# Mutating a minibinder against a bacterial isomerase

The starting design is a 63-residue minibinder that lays two helices against a mostly helical face of its target, 5-carboxymethyl-2-hydroxymuconate isomerase from Micromonosporaceae. All structures and binding changes here are predictions, not measurements.

Target: MPQIVVSYSADLEAHLDRAGFARKLHESASPMINAKLQDFKTRFLPIGEYVIGTGEESDRLLHVDFGLLDGRTEEIRERVGELVLELLRESLAEDAPPPVHITVEVREMHRGSFRKHITG

Starting design: SFEEAQRIAFEKAIAINKAKRGIIQGAKDQGYSKAEQREVKRKAEKTASELFKQVREALEAAQ

Modelled complex:
């Protein structure tokens, strides 16, 4: 039940292929972590106000929090982190104003407390 | 075994992504025009998508 949150500097919106990123990530991660395509949920949060370092530069951020139910190995989590970073680099246009700070964290979600319902 | 099928799927997914990245980067390294690079990327991504589908289907069949 991967819960994926993409936070990005709002003015990157024209430079980030969000739908393409989500599709590629779901397709490629599905066999890596043995999760069904329909179990992936990716959301995009444009950030209008943020500070990087001293705040004196026009730096931009792009961060993915990849939530993954606990029980996978460290190797799987590490490879997912690598995959996410590479897909972010592929999905960010080359003309995006530099520098863009691209970061990824793979976070374990607590399996015992996770709940899911899909309305009909 | 299903555990063995999961390991194979994991390794194949990594290999598919590596091959896709190599094709896309190769077009940039060879100095293709932006239009040519977009077409190479589109084709590489379509091929990768089809391969990921095959890996998912093989994993499902192994259950």
């Amino acid at each position: 039940m991967p819960q994926i949150v993409v936070s990005y500097s709002a003015d990157l919106e024209a430079h980030l292929d969000r739908a393409g990123f989500a599709r590629k990530l779901h397709e490629s991660a599905s066999p890596m972590i043995n999760a069904k395509l329909q179990d992936f949920k990716t959301r995009f949060l444009p950030i209008g106000e943020y500070v990087i370092g001293t705040g004196e530069e026009s730096d931009r951020l792009l961060h993915v929090d990849f939530g993954l139910l606990d029980g996978r190995t460290e190797e799987i989590r590490e490879r997912v982190g690598e995959l996410v970073l590479e897909l972010l680099r592929e999905s960010l246009a080359e003309d995006a104003p530099p520098p863009v700070h691209i970061t990824v964290e793979v976070r374990e979600m607590h399996r015992g407390s996770f709940r899911k319902h899909i309305t009909g | 075994s299903f555990e063995e099928a999961q390991r194979i799927a994991f390794e194949k997914a990594i290999a598919i992504n590596k091959a896709k990245r190599g094709i896309i980067q190769g077009a940039k390294d060879q100095g293709y025009s932006k239009a040519e690079q977009r077409e190479v990327k589109r084709k590489a991504e379509k091929t990768a998508s089809e391969l990921f589908k095959q890996v998912r289907e093989a994993l499902e069949a192994a259950q």

Binder helix 1 runs past the target's P31, M32, R79, E86 and E90, while helix 2 follows the target from K24 to L37. Every mutation is made in the binder's parent sequence, meaning the best design so far.

## 1. K41H and F52H

In helix 2, K41 hydrogen-bonds to the backbone of target E90, and F52 rests against target E27 and S28. How is predicted binding affected by making both histidine?

Very negatively. The mutant cannot be placed reliably on the target, and this pair alone cannot show which mutation is responsible.

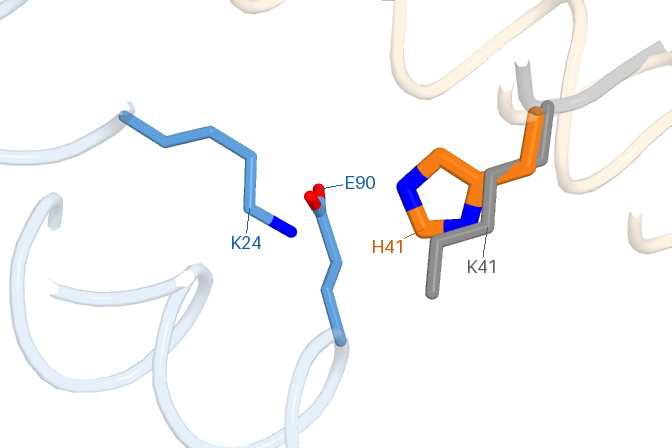
K41H overlaid on the parent's pose near target K24 and E90, with the old side chain gray, the new one orange and target residues blue. Each close-up shows one of several predicted models, with close polar atoms joined by dashes; the text counts only contacts that most of the models share.

## 2. F52H

Is predicted binding diminished when only F52, the ring against target E27 and S28, becomes histidine?

Yes, greatly, and again no dependable pose emerges. F52H suffices for the loss, suggesting that a smaller, more polar ring cannot replace phenylalanine here.

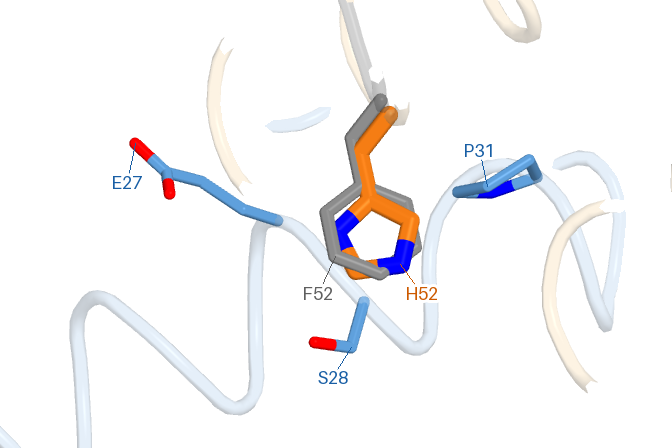
F52H beside target E27, S28 and P31.

## 3. K34R

K34, in helix 2, forms a salt bridge with E94 in a target loop. Might K34R make a weaker binder?

Not weaker, just about equivalent in the prediction, and the parent stays. Arginine holds no lasting target contact, so this bridge appears dispensable.

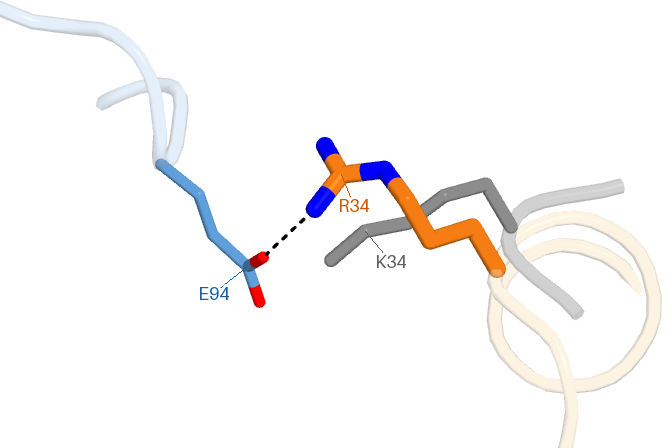
K34R with target E94.

## 4. R21L

R21, in helix 1, lies against target E86. Is R21L predicted to improve on the parent sequence?

No, it is roughly equal and is not kept. Leucine also rests on E86, and binder N17 meets target L83. Nonpolar contact apparently serves about as well as charge here.

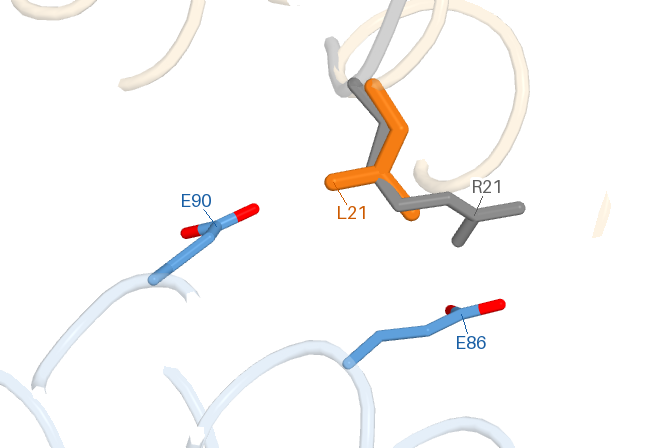
R21L near target E86 and E90.

## 5. I14Y and I24P

In helix 1, I14 leans on target R79 and I24 grazes target E90. What do I14Y and I24P do to predicted binding?

They harm it severely, leaving the pose uncertain. Proline may break the helix, or tyrosine may crowd R79; the effects are not separated.

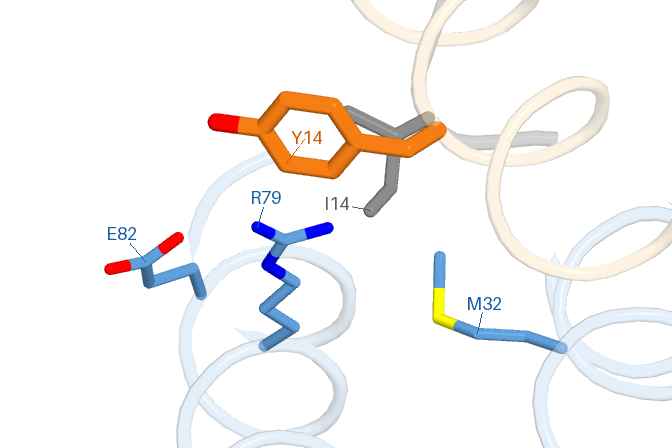
I14Y among target M32, R79 and E82.

## 6. S49Q

S49, in helix 2, hydrogen-bonds to target E27. Does computed binding fall with S49Q?

Yes, sharply. Glutamine retains a hydrogen bond and adds contact with E27, so the contacts do not explain the drop. Its length may be awkward here.

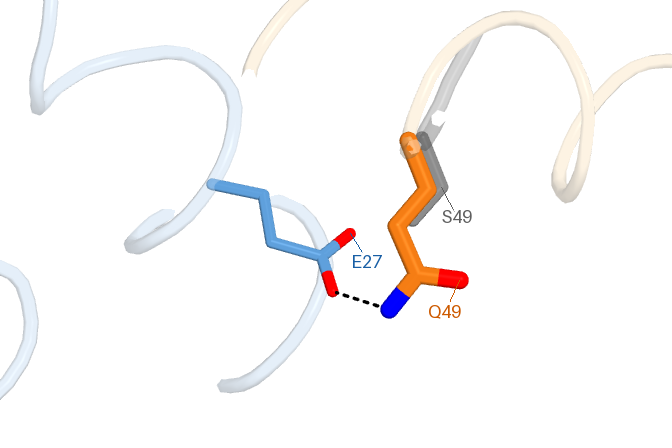
S49Q beside target E27.

## 7. F52T and R56S

F52 covers target E27 and S28, and R56, a turn along helix 2, reaches target S30 and L37. Would F52T with R56S make a weaker binder?

Yes, far weaker by prediction, with no trustworthy pose. Both side chains shrink, probably uncovering this patch. Losing phenylalanine could be enough, so the share due to R56S is unknown.

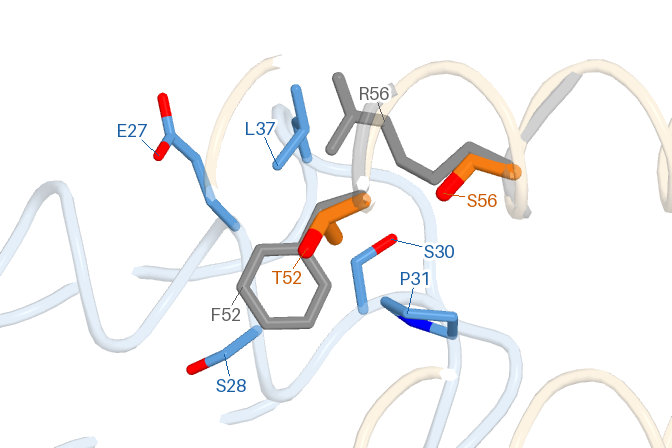
F52T and R56S overlaid on the parent's pose, with target E27, S28, S30, P31 and L37.

## 8. K20R

K20, in helix 1, makes a salt bridge to target E90. Is K20R expected to beat the parent?

Yes, it is an improvement and becomes the parent sequence. Arginine keeps the bridge, despite approaching the positive target K24. Binder N17 gains a hydrogen bond to target S28, R21 meets target E90, and E45 pairs with target R23, while K41 loses its backbone bond. Arginine's broader charged group may organize this polar cluster more favorably.

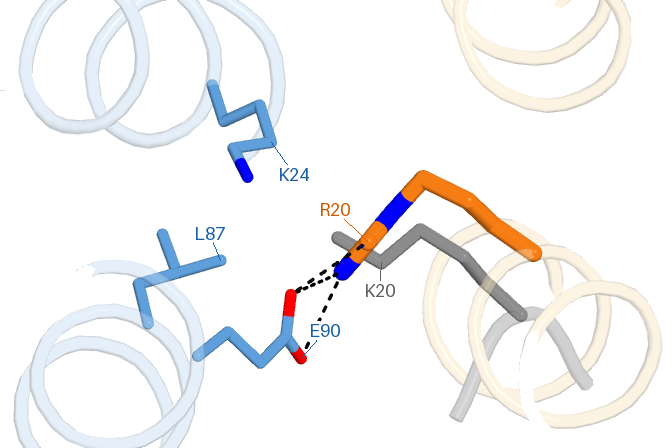
K20R among target K24, L87 and E90.

## 9. F52G and R56E

F52 sits on target E27 and S28, while R56 now only brushes target E27, S30, P31 and L37. How does predicted binding respond to F52G with R56E?

Very negatively, and the placement is unreliable. Glycine removes the ring and tends to loosen helices, while glutamate could repel E27. Either might contribute.

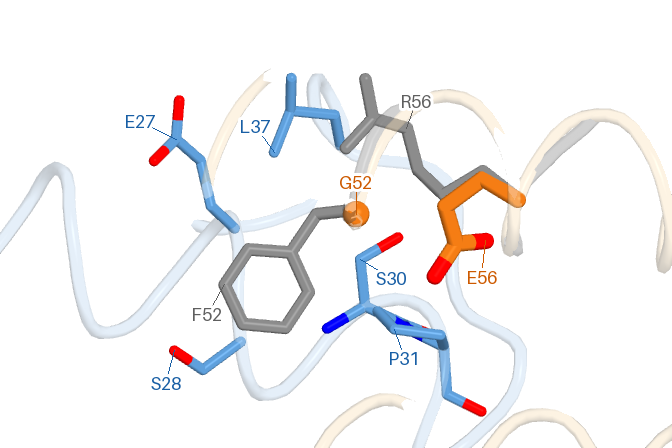
F52G and R56E overlaid on the parent's pose, with target E27, S28, S30, P31 and L37.

## 10. A9F

A9, in helix 1, lightly contacts target P31. Is predicted binding diminished by A9F?

Yes, it is diminished. The ring makes no closer contact with P31, while binder A13 loses P31 and F10 loses target E75. The added bulk may disturb how the helix sits.

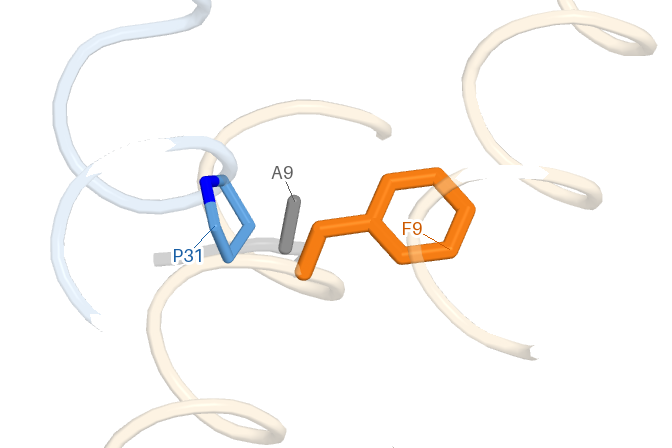
A9F beside target P31.

## 11. F10L and R21L

In helix 1, F10 contacts target M32, E75, I76 and R79, and R21 now forms salt bridges with target E86 and E90. Might leucine at both positions weaken binding?

No, predicted binding is stronger, and both mutations enter the parent sequence. L10 keeps M32 and R79, L21 rests on E86 and E90, and binder A9 settles against target P31, though N17 loses its bond to target S28. A smaller residue at 10 may let the helix sit closer. R21L was neutral earlier, but on a different parent, so the credit cannot be assigned.

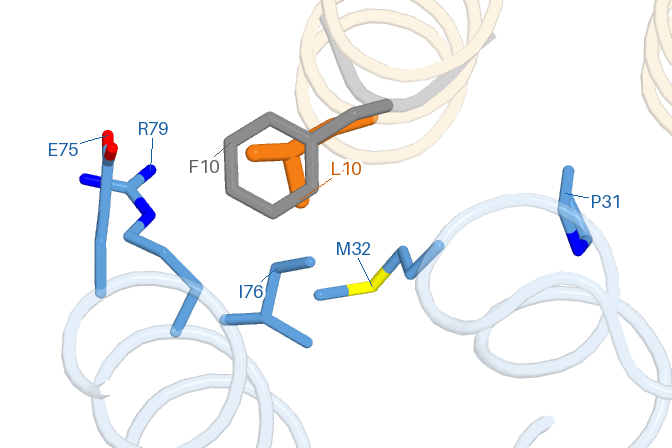
F10L among target P31, M32, E75, I76 and R79.

## 12. L59Q

L59, late in helix 2, touches N34 in a target loop. Is L59Q a predicted improvement?

No, it is about level, and leucine stays. Glutamine contacts N34 and hydrogen-bonds to the backbone of target P31, while binder Q6 also reaches N34. The new bond may merely repay the cost of displacing water.

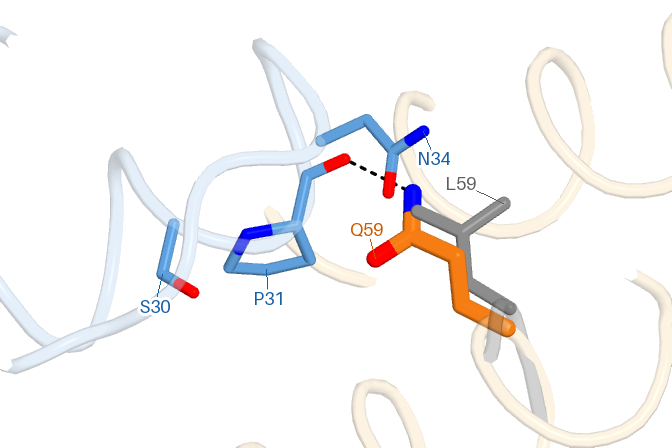
L59Q near target S30, P31 and N34.

## 13. A9Y and S49H

A9 now nestles against target P31, and S49 hydrogen-bonds to target E27. How do A9Y and S49H affect predicted binding?

Negatively. Tyrosine only skims P31, while histidine keeps a bond to E27. Even a new salt bridge from binder E11 to target R79 does not compensate. Enlarging either position was unfavorable before, so both may contribute.

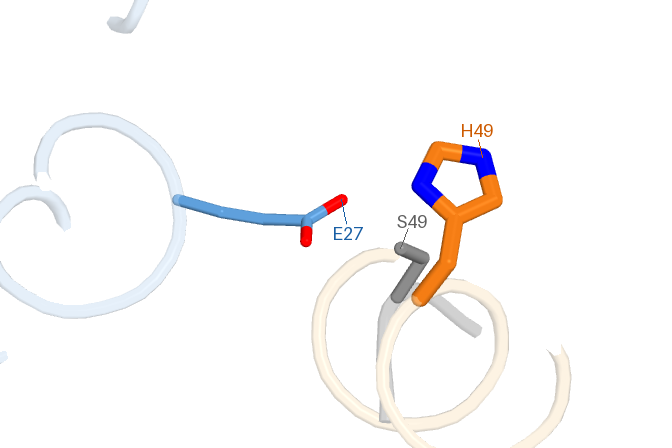
S49H beside target E27.

## 14. A13I and A19G

In helix 1, A13 fits against target P31 and M32, while A19 has no regular target contact. Does computed binding decline with A13I and A19G?

Yes, steeply. Isoleucine reaches target S28 as well, but binder A9 loses P31. Crowding at 13 or a looser helix from glycine could be responsible.

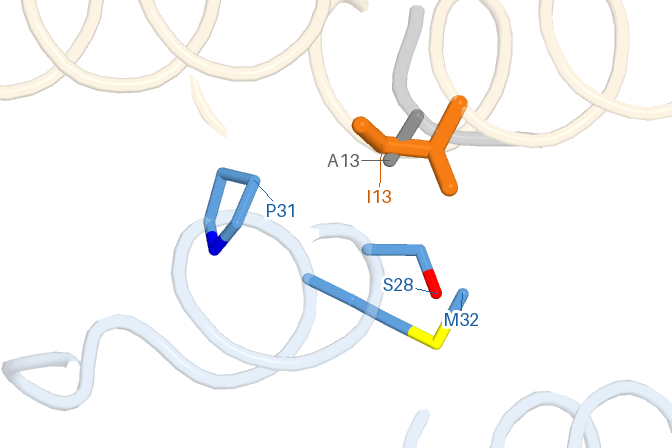
A13I against target S28, P31 and M32.

## 15. K28Y and Q63E

K28, in helix 1, forms a salt bridge with target E94, and the terminal Q63 hydrogen-bonds to target N34. Would K28Y with Q63E bind more weakly?

Yes, it is predicted to be weaker. Tyrosine finds no stable partner, glutamate scarcely reaches N34, and binder A9 loses target P31. The polar links to the target's loops may matter, though their separate worth is unknown.

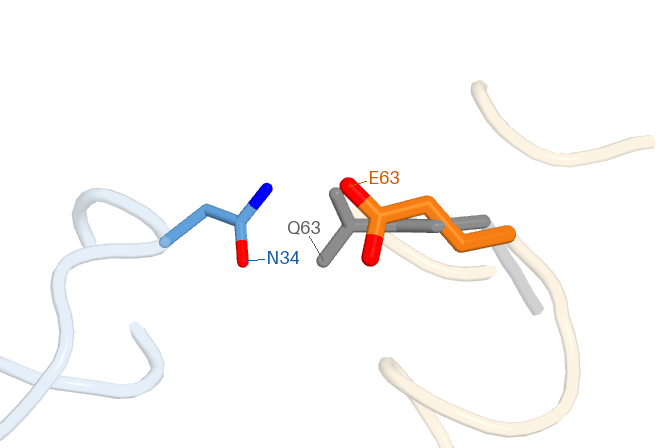
Q63E near target N34.

## 16. V55Y

V55, in helix 2, presses on target P31. Is V55Y predicted to surpass the parent?

No, it is a large step backward. Tyrosine still meets P31, but binder L59 loses target N34. The big ring plausibly props the end of the helix away.

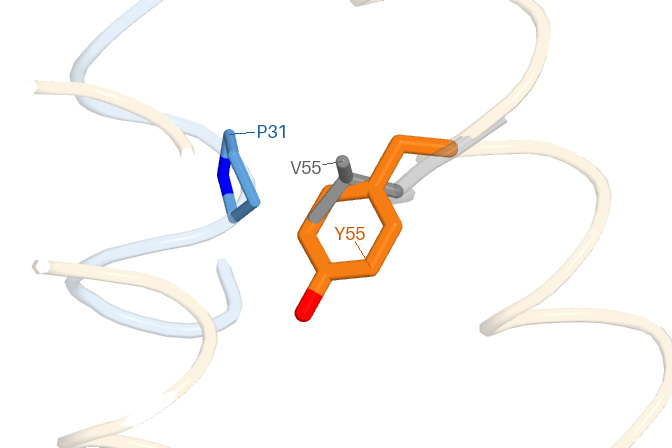
V55Y beside target P31.

## 17. L21P

L21 lies across target E86 and E90. What is the predicted effect of L21P?

Strongly negative. Proline keeps E90 but loses E86. Since arginine and leucine both suit this position, the likely cause is the backbone: proline lacks the amide hydrogen needed within a helix.

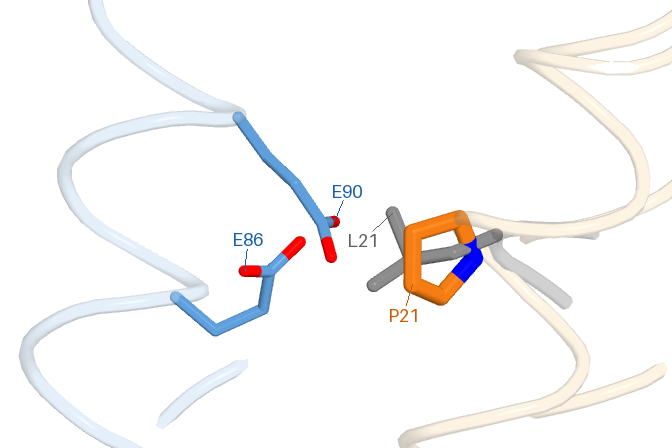
L21P near target E86 and E90.

## 18. A13I

Is predicted binding reduced when only A13, tucked against target P31 and M32, becomes isoleucine?

Yes, greatly. Isoleucine again adds target S28 while binder A9 loses P31. The loss therefore does not require A19G, and the branched side chain probably wedges the surfaces apart.

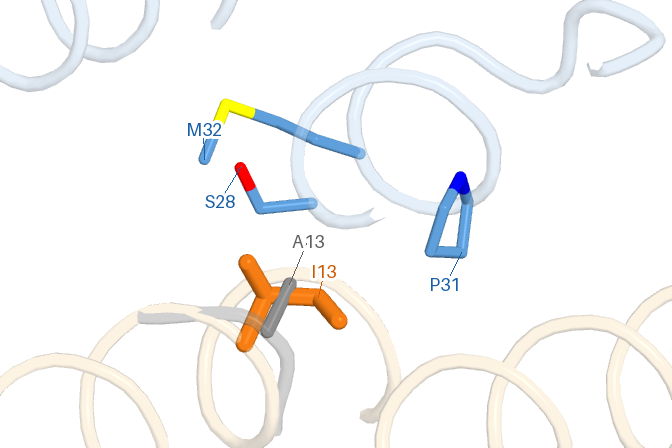
A13I with target S28, P31 and M32.

## 19. L21R and E45Q

L21 rests on target E86 and E90. E45, in helix 2, forms salt bridges with target R23 and K24, although it lies near the negative E90. Might L21R with E45Q give a weaker binder?

Yes, a weaker one in the prediction. Arginine bridges to E86, while glutamine touches K24 and hydrogen-bonds to target E27 but forms no salt bridges. Since arginine matched leucine at 21 earlier, the lost charge at 45 is the likelier cause, though it is not tested alone.

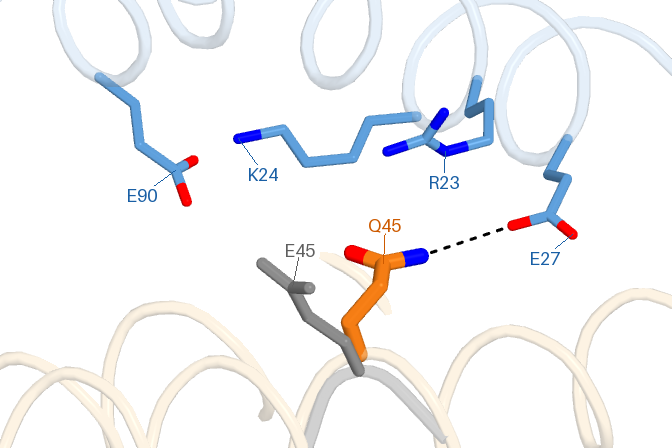
E45Q among target R23, K24, E27 and E90.

## What this target wants

The best design carries F10L, K20R and R21L. Its predicted binding is much better than the start's, and its interface is modelled with confidence.

Final design: SFEEAQRIALEKAIAINKARLGIIQGAKDQGYSKAEQREVKRKAEKTASELFKQVREALEAAQ

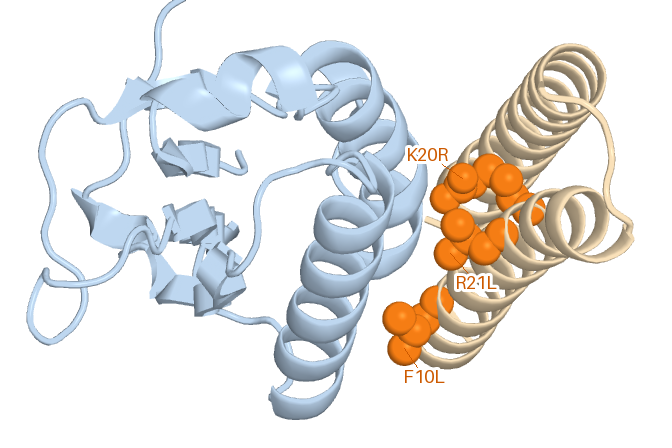
The final complex, with the target pale blue, the binder pale orange and side chains that differ from the start as orange spheres.

The predictions favor compact nonpolar side chains around target P31 and M32: alanine at binder positions 9 and 13, valine at 55 and, in the best design, leucine at 10, which joins I14 against target R79. They favor phenylalanine at 52 over target E27 and S28, with a small serine at 49 bonding to E27.

Among the charges, they favor arginine at 20 facing target E90 and, less certainly, glutamate at 45 facing target R23 and K24. Binder K28, R56 and Q63 also make contacts, but were changed only in pairs. Positions 21, 34 and 59 accept some substitution.

The predictions argue against bulk around target P31, a longer side chain at 49, loss of the phenyl ring at 52, and proline within helix 1. Extra contacts alone do not ensure better predicted binding, especially when neighboring residues lose theirs.